Side-chain swaps in a nanobody against Archaeoglobus fulgidus A-type ATP synthase subunit C

A surface that mixes charged and nonpolar side chains asks a binder to cover the greasy parts without stranding a charge away from water. The largely helical site on A-type ATP synthase subunit C (atpC) from Archaeoglobus fulgidus poses this problem. Every structure and binding effect described here is computed, not measured.

Target sequence: MITMIYKGNRAAWAYIVARTKVMKSRLLKPEDFRKLLNMEFDEIVRYIGETEYKKEIDELGYKFTGPRLLDHALYANLARTYRKLIEVSFGASKFLIMKYLEKWDVWNIINIIRGKMANVQPEVVDDILVPAGERDMDFWKTLLVKDIEEIVKSFEGTPYYEPLSKIGSEDMSKIEDGLYKVYYRELLKLNPSDFAMKLFLDFIKMEIDIRNVKTLLRLKAEDATPDEIMECTIPGGYELTEEELRKLAAMPIDEMIKALEGYWFWNDVQIEGKEVAAVEIEFDKVWIKTISKRASNYPLSILPVLQYIVLKKVEVDNLRVLGWGKYYGLPSEEIERQMVIL

Starting nanobody: QVQLQESGGGLVQAGGSLRLSCTTSGFTFSSYAFSWFRQAPGEEREFVGAISRSGGSTYYADSVKGRFTISRDNAKNTFYLQMNSLKTEDTAVYYCAAKYTYRWYLSPTEYDYWGQGTQVTVSS

Predicted starting complex, target first:
């Protein structure tokens, strides 16, 4: 009889951290992005075809062209990388990695439904699917040919059914918020039974804070009411509790921004003279700096693994912005403003 | 309650001009980036151009650069596509789209809100 148990000791983490360190060494560096910003689209594809993305570029290069080749290769590589991380993990590390990566089911649901609503060809939606959560690629491909009612029925008996059942009666943005609320609520049900679980849950709560401060700033800039703001935020933040969010939401925006200076995520963030999108990128940079520092402070824990998972996604996002921008001829400085490079 | 509605499409001769409008409601216009897309029969929806939230930056696909101009009027909650020197290959259904963050505004799957589309037909 094989018993699966959680193991939170330092020796159990050494293996997955070592594997993750090798994977992290293959991430593109800031100098790689400086080179890429000076390239045309075809040169970018050739450049990344000599990197970690070689397998996907080689396999897809004669089937697809343009931004679709890039999208498909980037997201296929992301999925393969995340599945490899699960494959080489065991015990507590595997459990937490799988729980965290369940967000990719939410990603796939949202993009399939958005594609249906915008009458986007299923093949284009397929380019960006990431089968790294609970469900496999066969499941997602089946959903691509179903109508919205059939898609919703496919989630009966899951916590995701409730927000999905409101399609047609609620804005799609509220459906998306509801899906992420379910994802985070299920994660926050995990009991902080040992130090490894506490590190994971603190990471989740800090991630919620980053998401919520962006929501707060966006909706205050839109003159949303405090009740409307609270509807769009995720419960369970690290410092941005529901009580703190309600107080902030009730303030005039200038007073609120000054109050935000007292929170963990407000480390040299400058809002004055910046568009909201640029401020959101600043919080993404703060998040990456924070998770990197915490991973350094707890090097034999889940934190180096979670750091890698986040950094890999950031790399994919940067390459995607770069490729789409270059393909359509956007100025390089505008493309760079949308990237998160540290 | 968010709505985007295109208008101004129609039939025009090659070399002519059209101005498309996208009227918006149900969100704070100044907080969103806007894009025009187009889709010819049997083809994928393609990016035409975008305007930043502030209106200070505009971006265009190479195929329309120098011929098309995007602008916005925050007082009217409307943004525009001025199309000059039209070619037969510009024939398509034109869609306006909006998203909160402009980081991903080039792929159709990244847009939060879409209009119904307006037909532009350029005859030779």
């Amino acid at each position: 009889m094989i018993t699966m148990i959680y193991k939170g000791n330092r020796a159990a983490w050494a293996y997955i951290v070592a594997r993750t360190k090798v994977m992290k060494s293959r991430l593109l560096k800031p100098e790689d992005f400086r080179k890429l910003l000076n390239m045309e689209f075809d040169e970018i594809v050739r450049y990344i075809g000599e990197t970690e993305y070689k397998k996907e570029i080689d396999e897809l290069g004669y089937k697809f062209t343009g931004p679709r080749l890039l999208d498909h290769a980037l997201y296929a590589n992301l999925a393969r990388t995340y599945r490899k991380l699960i494959e080489v993990s065991f015990g507590a590390s595997k459990f937490l990695i799988m729980k965290y990566l369940e967000k990719w089911d939410v990603w796939n649901i949202i993009n399939i439904i958005r594609g249906k609503m915008a009458n986007v060809q299923p093949e284009v939606v397929d380019d960006i699917l990431v089968p790294a959560g609970e469900r496999d690629m066969d499941f997602w491909k089946t959903l691509l040919v179903k109508d919205i009612e059939e898609i919703v029925k496919s989630f009966e008996g899951t916590p995701y059914y409730e927000p999905l059942s409101k399609i047609g009666s609620e804005d799609m943005s509220k459906i998306e918020d509801g899906l992420y609320k379910v994802y985070y609520r299920e994660l926050l049900k995990l009991n902080p039974s040992d130090f490894a679980m506490k590190l994971f849950l603190d990471f989740i709560k800090m991630e919620i804070d980053i998401r919520n401060v962006k929501t707060l700033l966006r909706l205050k800039a839109e003159d949303a009411t405090p009740d409307e703001i609270m509807e769009c935020t995720i419960p369970g933040g690290y410092e941005l509790t529901e009580e703190e969010l309600r107080k902030l939401a009730a303030m005039p925006i200038d007073e609120m921004i000054k109050a935000l200076e007292g929170y963990w995520f407000w480390n040299d963030v400058q809002i004055e003279g910046k568009e909201v999108a640029a401020v959101e990128i600043e919080f993404d940079k703060v998040w990456i700096k924070t998770i990197s520092k915490r991973a350094s402070n707890y090097p034999l824990s889940i934190l180096p693994v979670l750091q890698y998972i986040v950094l890999k996604k950031v790399e994919v996002d940067n390459l995607r912005v770069l490729g789409w921008g270059k393909y359509y001829g956007l100025p390089s400085e505008e493309i760079e403003r949308q990237m998160v490079i540290l | 309650q968010v709505q985007l509605q295109e208008s101004g499409g129609g039939l025009v001769q090659a070399g002519g001009s059209l101005r498309l409008s996208c009227t918006t409601s149900g969100f704070t216009f100044s907080s969103y980036a806007f894009s025009w897309f187009r889709q010819a029969p049997g083809e994928e929806r393609e990016f035409v151009g975008a305007i930043s939230r502030s209106g200070g930056s505009t971006y265009y696909a190479d195929s329309v650069k120098g011929r098309f101009t995007i602008s916005r009027d925050n007082a009217k909650n409307t943004f525009y596509l001025q199309m000059n020197s039209l070619k037969t290959e510009d024939t398509a259904v034109y869609y306006c789209a909006a998203k909160y963050t402009y980081r991903w505004y080039l792929s159709p799957t990244e847009y939060d809100y879409w209009g119904q589309g307006t037909q532009v037909t350029v005859s030779s």

Numbering runs sequentially along each chain, not by an antibody scheme. Swaps are always in the binder, and each round is compared with the template, the best design so far.

In round 1, Y100W in CDR3 leaves predicted affinity about the same. Both rings lie against target R218 and hydrogen-bond to E280. The larger indole also reaches target A221 and A277 as the pose shifts, but the swap is not kept.

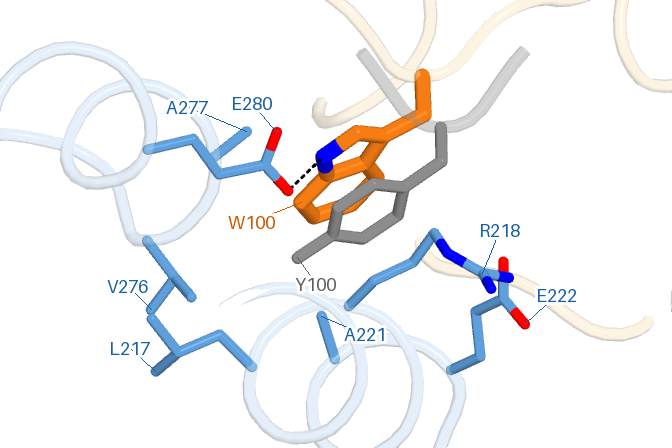
Y100W near target R218, A221 and E280, with the old side chain gray, the new one orange and target residues blue. Only one of the repeated predictions is pictured each time, with dashes for its possible hydrogen bonds; some don't hold up in repeat predictions, and the text doesn't count them.

Round 2, S31T+Y105L+T109V, is predicted to be tolerated without gain, so the template stands. In a shifted pose, binder L105 meets target Y328, L330 and Q338, where tyrosine had no steady partner. Binder V109 adds contact with target N111 and V125 but loses a backbone hydrogen bond to R114, and position 31 in CDR1 lets go of target E222. Gains and losses may cancel.

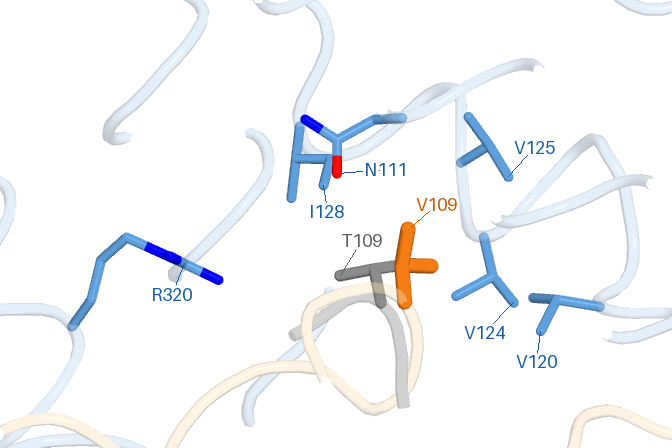
T109V among target N111, V125 and I128.

In round 3, S57R+Y105F scores level with the template and is set aside. In CDR2, serine only grazed target R337, whereas arginine forms salt bridges with target E275 and E334, perhaps offset by the like charge of R337 nearby. Binder F105 rests on target V321.

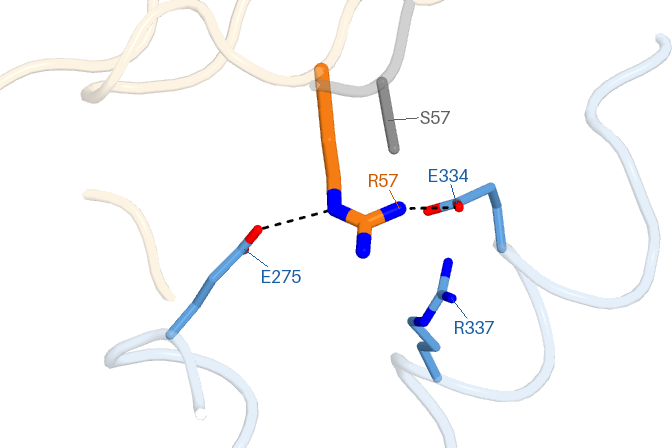
S57R beside target E275, E334 and R337.

With S57R+Y105I in round 4, predicted affinity increases, and this becomes the template. Binder R57 lies against target P331 and pairs with E334, while I105 gives a previously idle position contact with target R320, V321 and W324. Only residue 105 differs from round 3, suggesting that in this background a branched aliphatic chain suits that helix face better than a ring.

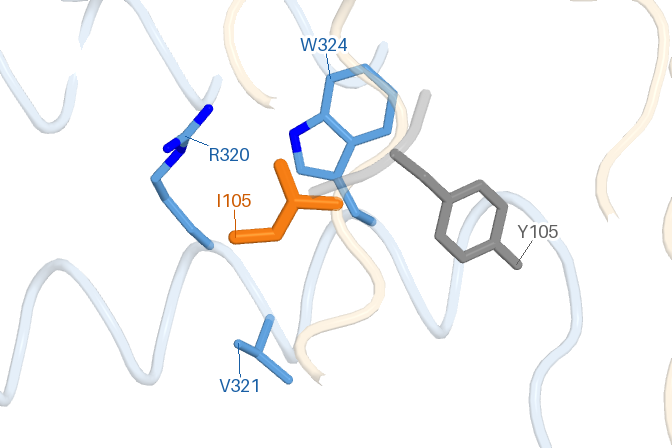
Y105I near target R320, V321 and W324, with the old binder superimposed on the new pose.

The predicted effect of round 5, T28H+R103S+L106I+Y111Q, is negative, and the swaps are dropped. Short, neutral S103 loses arginine's salt bridge to target D317 and its contact with V321. Binder Q111 lacks tyrosine's backbone hydrogen bond to target R114, position 106 trades target W324 for L330, and binder H28 settles against target E222. The lost polar links are a plausible cause, though no swap is isolated.

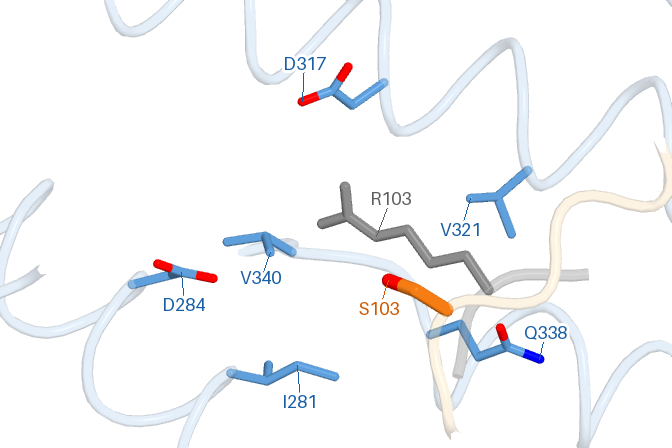
R103S with target D317, V321 and Q338.

Round 6, R53Y+Y102W+R103Y+W104Y, is predicted to be severely damaging and is discarded. In the template, binder Y102 sits against target A277, E280 and I281, binder R103 pairs with target D317, and binder W104 touches target L330, while position 53 is marginal. The variant cannot be placed reliably, so its contacts offer no explanation. Changing three adjacent bulky residues may disturb the shape of CDR3.

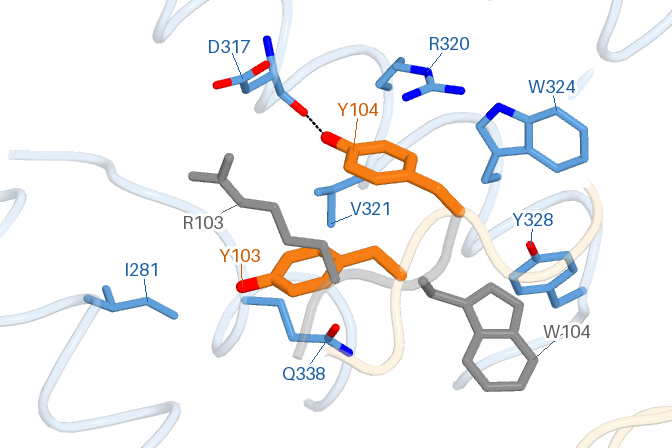
W104Y and R103Y near target D317, V321 and W324, with the old binder superimposed on the new pose.

In round 7, F27R+R53S+I105L+L106V+T109I is predicted to boost binding greatly and becomes the template. In CDR1, R27 replaces an unengaged phenylalanine and forms salt bridges with target D171 and E222, despite nearby R218. Binder L105 leaves target R320 and W324 for a mostly nonpolar pocket of V321, G325, Y328, L330 and I335, adding a backbone hydrogen bond to Q338. Binder V106 exchanges side-chain contacts for a backbone hydrogen bond to target Y328.

Binder I109 meets target V124, V125 and I128 as threonine did, but without a hydroxyl to bury, and position 53 stays peripheral. The gain comes even though binder R103 loses its bridge to target D317. Credit belongs to the whole set, especially as leucine at 105 brought no net gain in round 2.

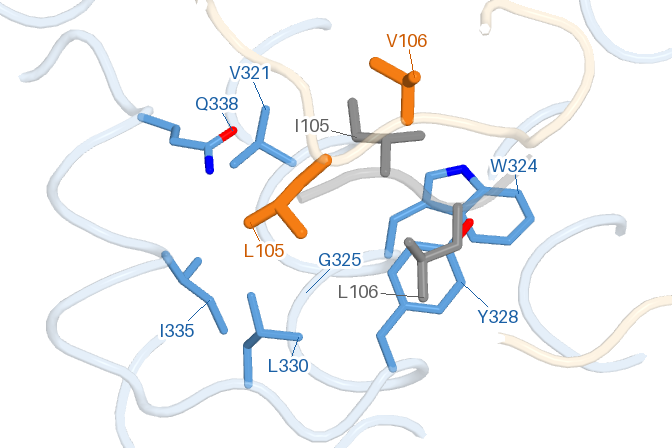
I105L and L106V among target V321, W324, Y328, L330 and I335.

Round 8, F29L+L105F+V106T, has a neutral predicted effect and is not retained. Position 29 has no steady partner before or after. Binder F105 keeps target G325, Y328 and L330 but loses the rest of the pocket, while the hydroxyl of binder T106 finds target R320.

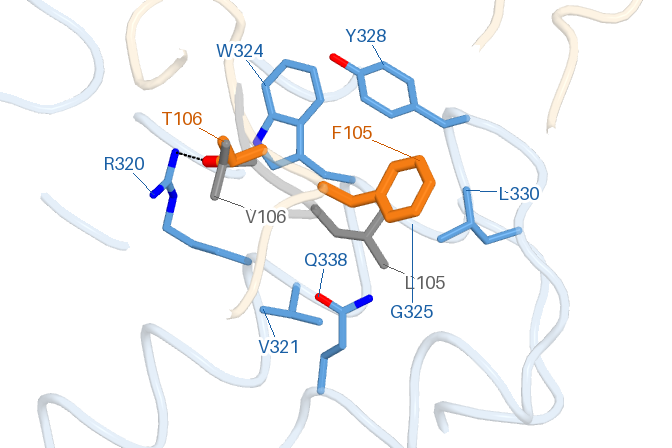
L105F and V106T near target R320, G325, Y328 and L330.

Predicted affinity holds steady with S30K+I109V in round 9, and the template stays. Binder K30 replaces a hydrogen bond to the backbone of target A221 with a salt bridge to D223. Binder V109 keeps isoleucine's nonpolar partners and adds target V120, so either side chain seems to serve.

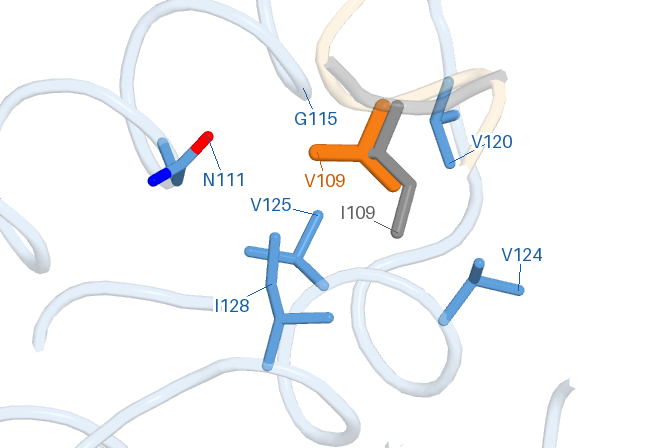
I109V among target V120, V124, V125 and I128.

In round 10, T101V scores about even with the template and is left out. Threonine and valine have similar shapes, and both rest against target A277 from this CDR3 position.

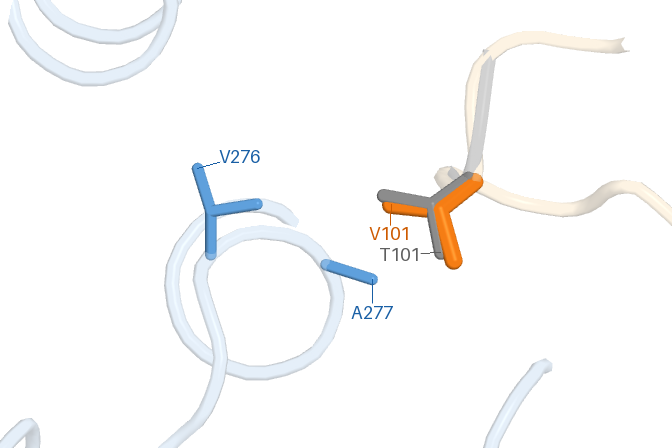
T101V beside target V276 and A277.

Round 11, S31T+L105F, is predicted to be merely tolerated and is not adopted. Binder T31 hydrogen-bonds to target E222, which serine only brushed. Binder F105 covers leucine's pocket plus target W324 but lacks the backbone hydrogen bond to Q338. The pocket appears to accept a ring without rewarding it.

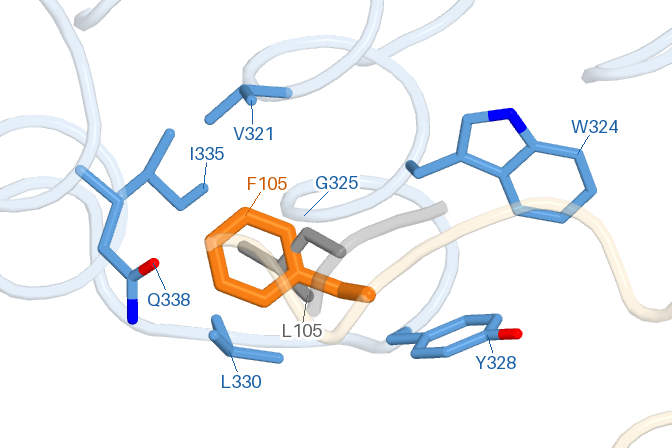
L105F among target V321, W324, Y328, I335 and Q338.

In round 12, S31T+T101V scores slightly above the template and replaces it. Binder T31 turns serine's glancing approach into contact with target A221, E222 and V276, hydrogen-bonding to E222, while binder V101 stays on target A277. Elsewhere, binder R103 regains its salt bridge to target D317. Neither swap gave a gain in rounds 10 and 11, so small contributions may be adding up.

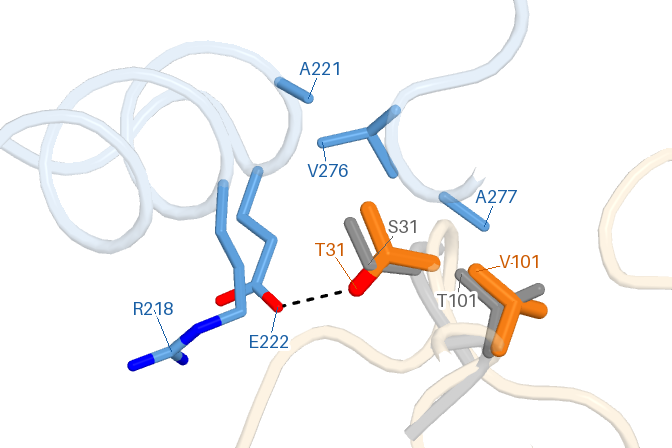
S31T and T101V near target A221, E222, V276 and A277.

V106T, in round 13, makes no appreciable difference to predicted binding and is not kept. Threonine preserves the backbone hydrogen bond to target Y328 and adds a hydrogen bond to R320, which may only repay the cost of taking its hydroxyl out of water.

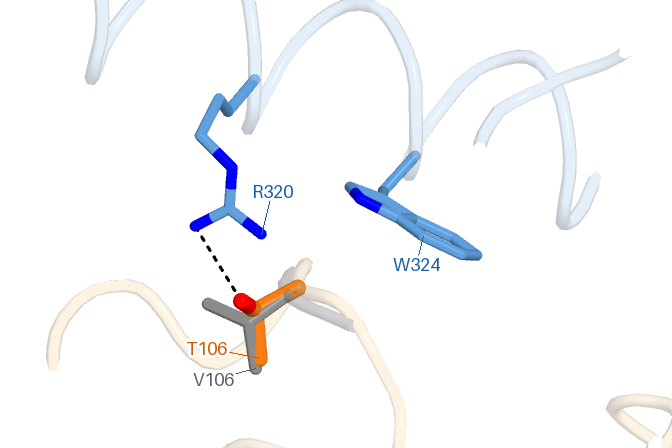
V106T beside target R320 and W324.

In round 14, S30K+S52N is predicted to be neutral, leaving the template in place. Binder K30 again pairs with target D223, where serine only skimmed A221 and E222. Position 52 in CDR2, previously unengaged, just reaches target E275. Water may compete for the lysine's salt bridge, which would also fit round 9.

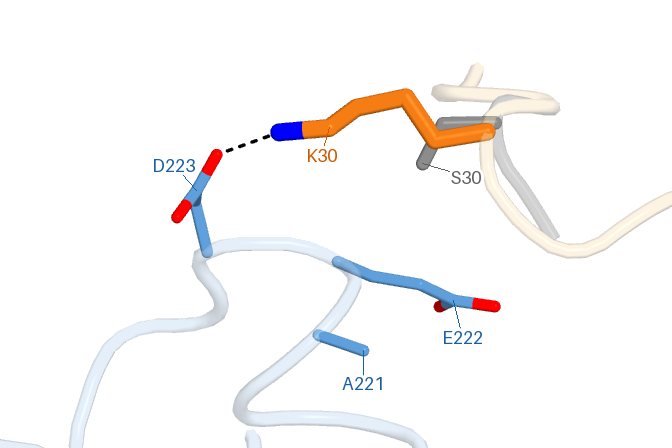
S30K near target A221, E222 and D223.

The best design is that of round 12, which carries F27R+S31T+R53S+S57R+T101V+Y105L+L106V+T109I. It scores far above the start, and its interface is modelled with confidence.

Final sequence: QVQLQESGGGLVQAGGSLRLSCTTSGRTFSTYAFSWFRQAPGEEREFVGAISSSGGRTYYADSVKGRFTISRDNAKNTFYLQMNSLKTEDTAVYYCAAKYVYRWLVSPIEYDYWGQGTQVTVSS

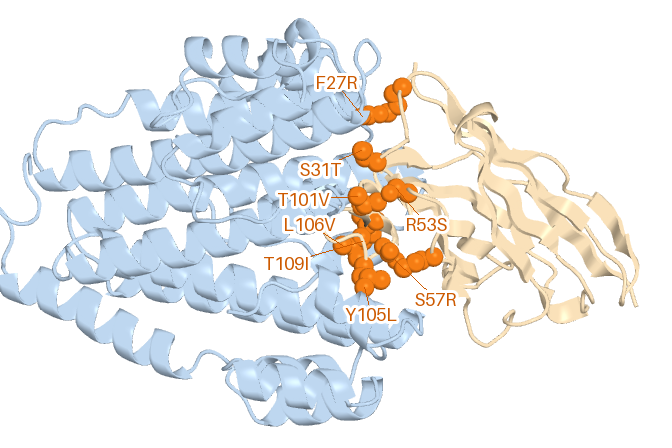
The final complex, with the target pale blue, the binder pale orange and side chains that differ from the start as orange spheres.

The predictions favor a nonpolar CDR3 core surrounded by matched charges. At binder position 105 they favor leucine in the pocket between target V321, Y328 and I335, with phenylalanine tolerated. Position 109 takes isoleucine or valine against target V124 and I128, and position 106, which bonds through its backbone, takes valine or threonine. Around this core, binder R27 faces target E222, binder R57 faces target E275 and E334, and binder T31 with V101 adds a little. Binder E110 and D112 keep their original salt bridges to target R320 and R114, though neither was varied.

The predictions also favor keeping binder R103 and its aromatic neighbors, since both sets of swaps that replace this arginine are expected to diminish binding, although other changes accompany it. Extra bulk at 100, a lysine at 30 or a hydroxyl at 106 adds contacts without a predicted gain.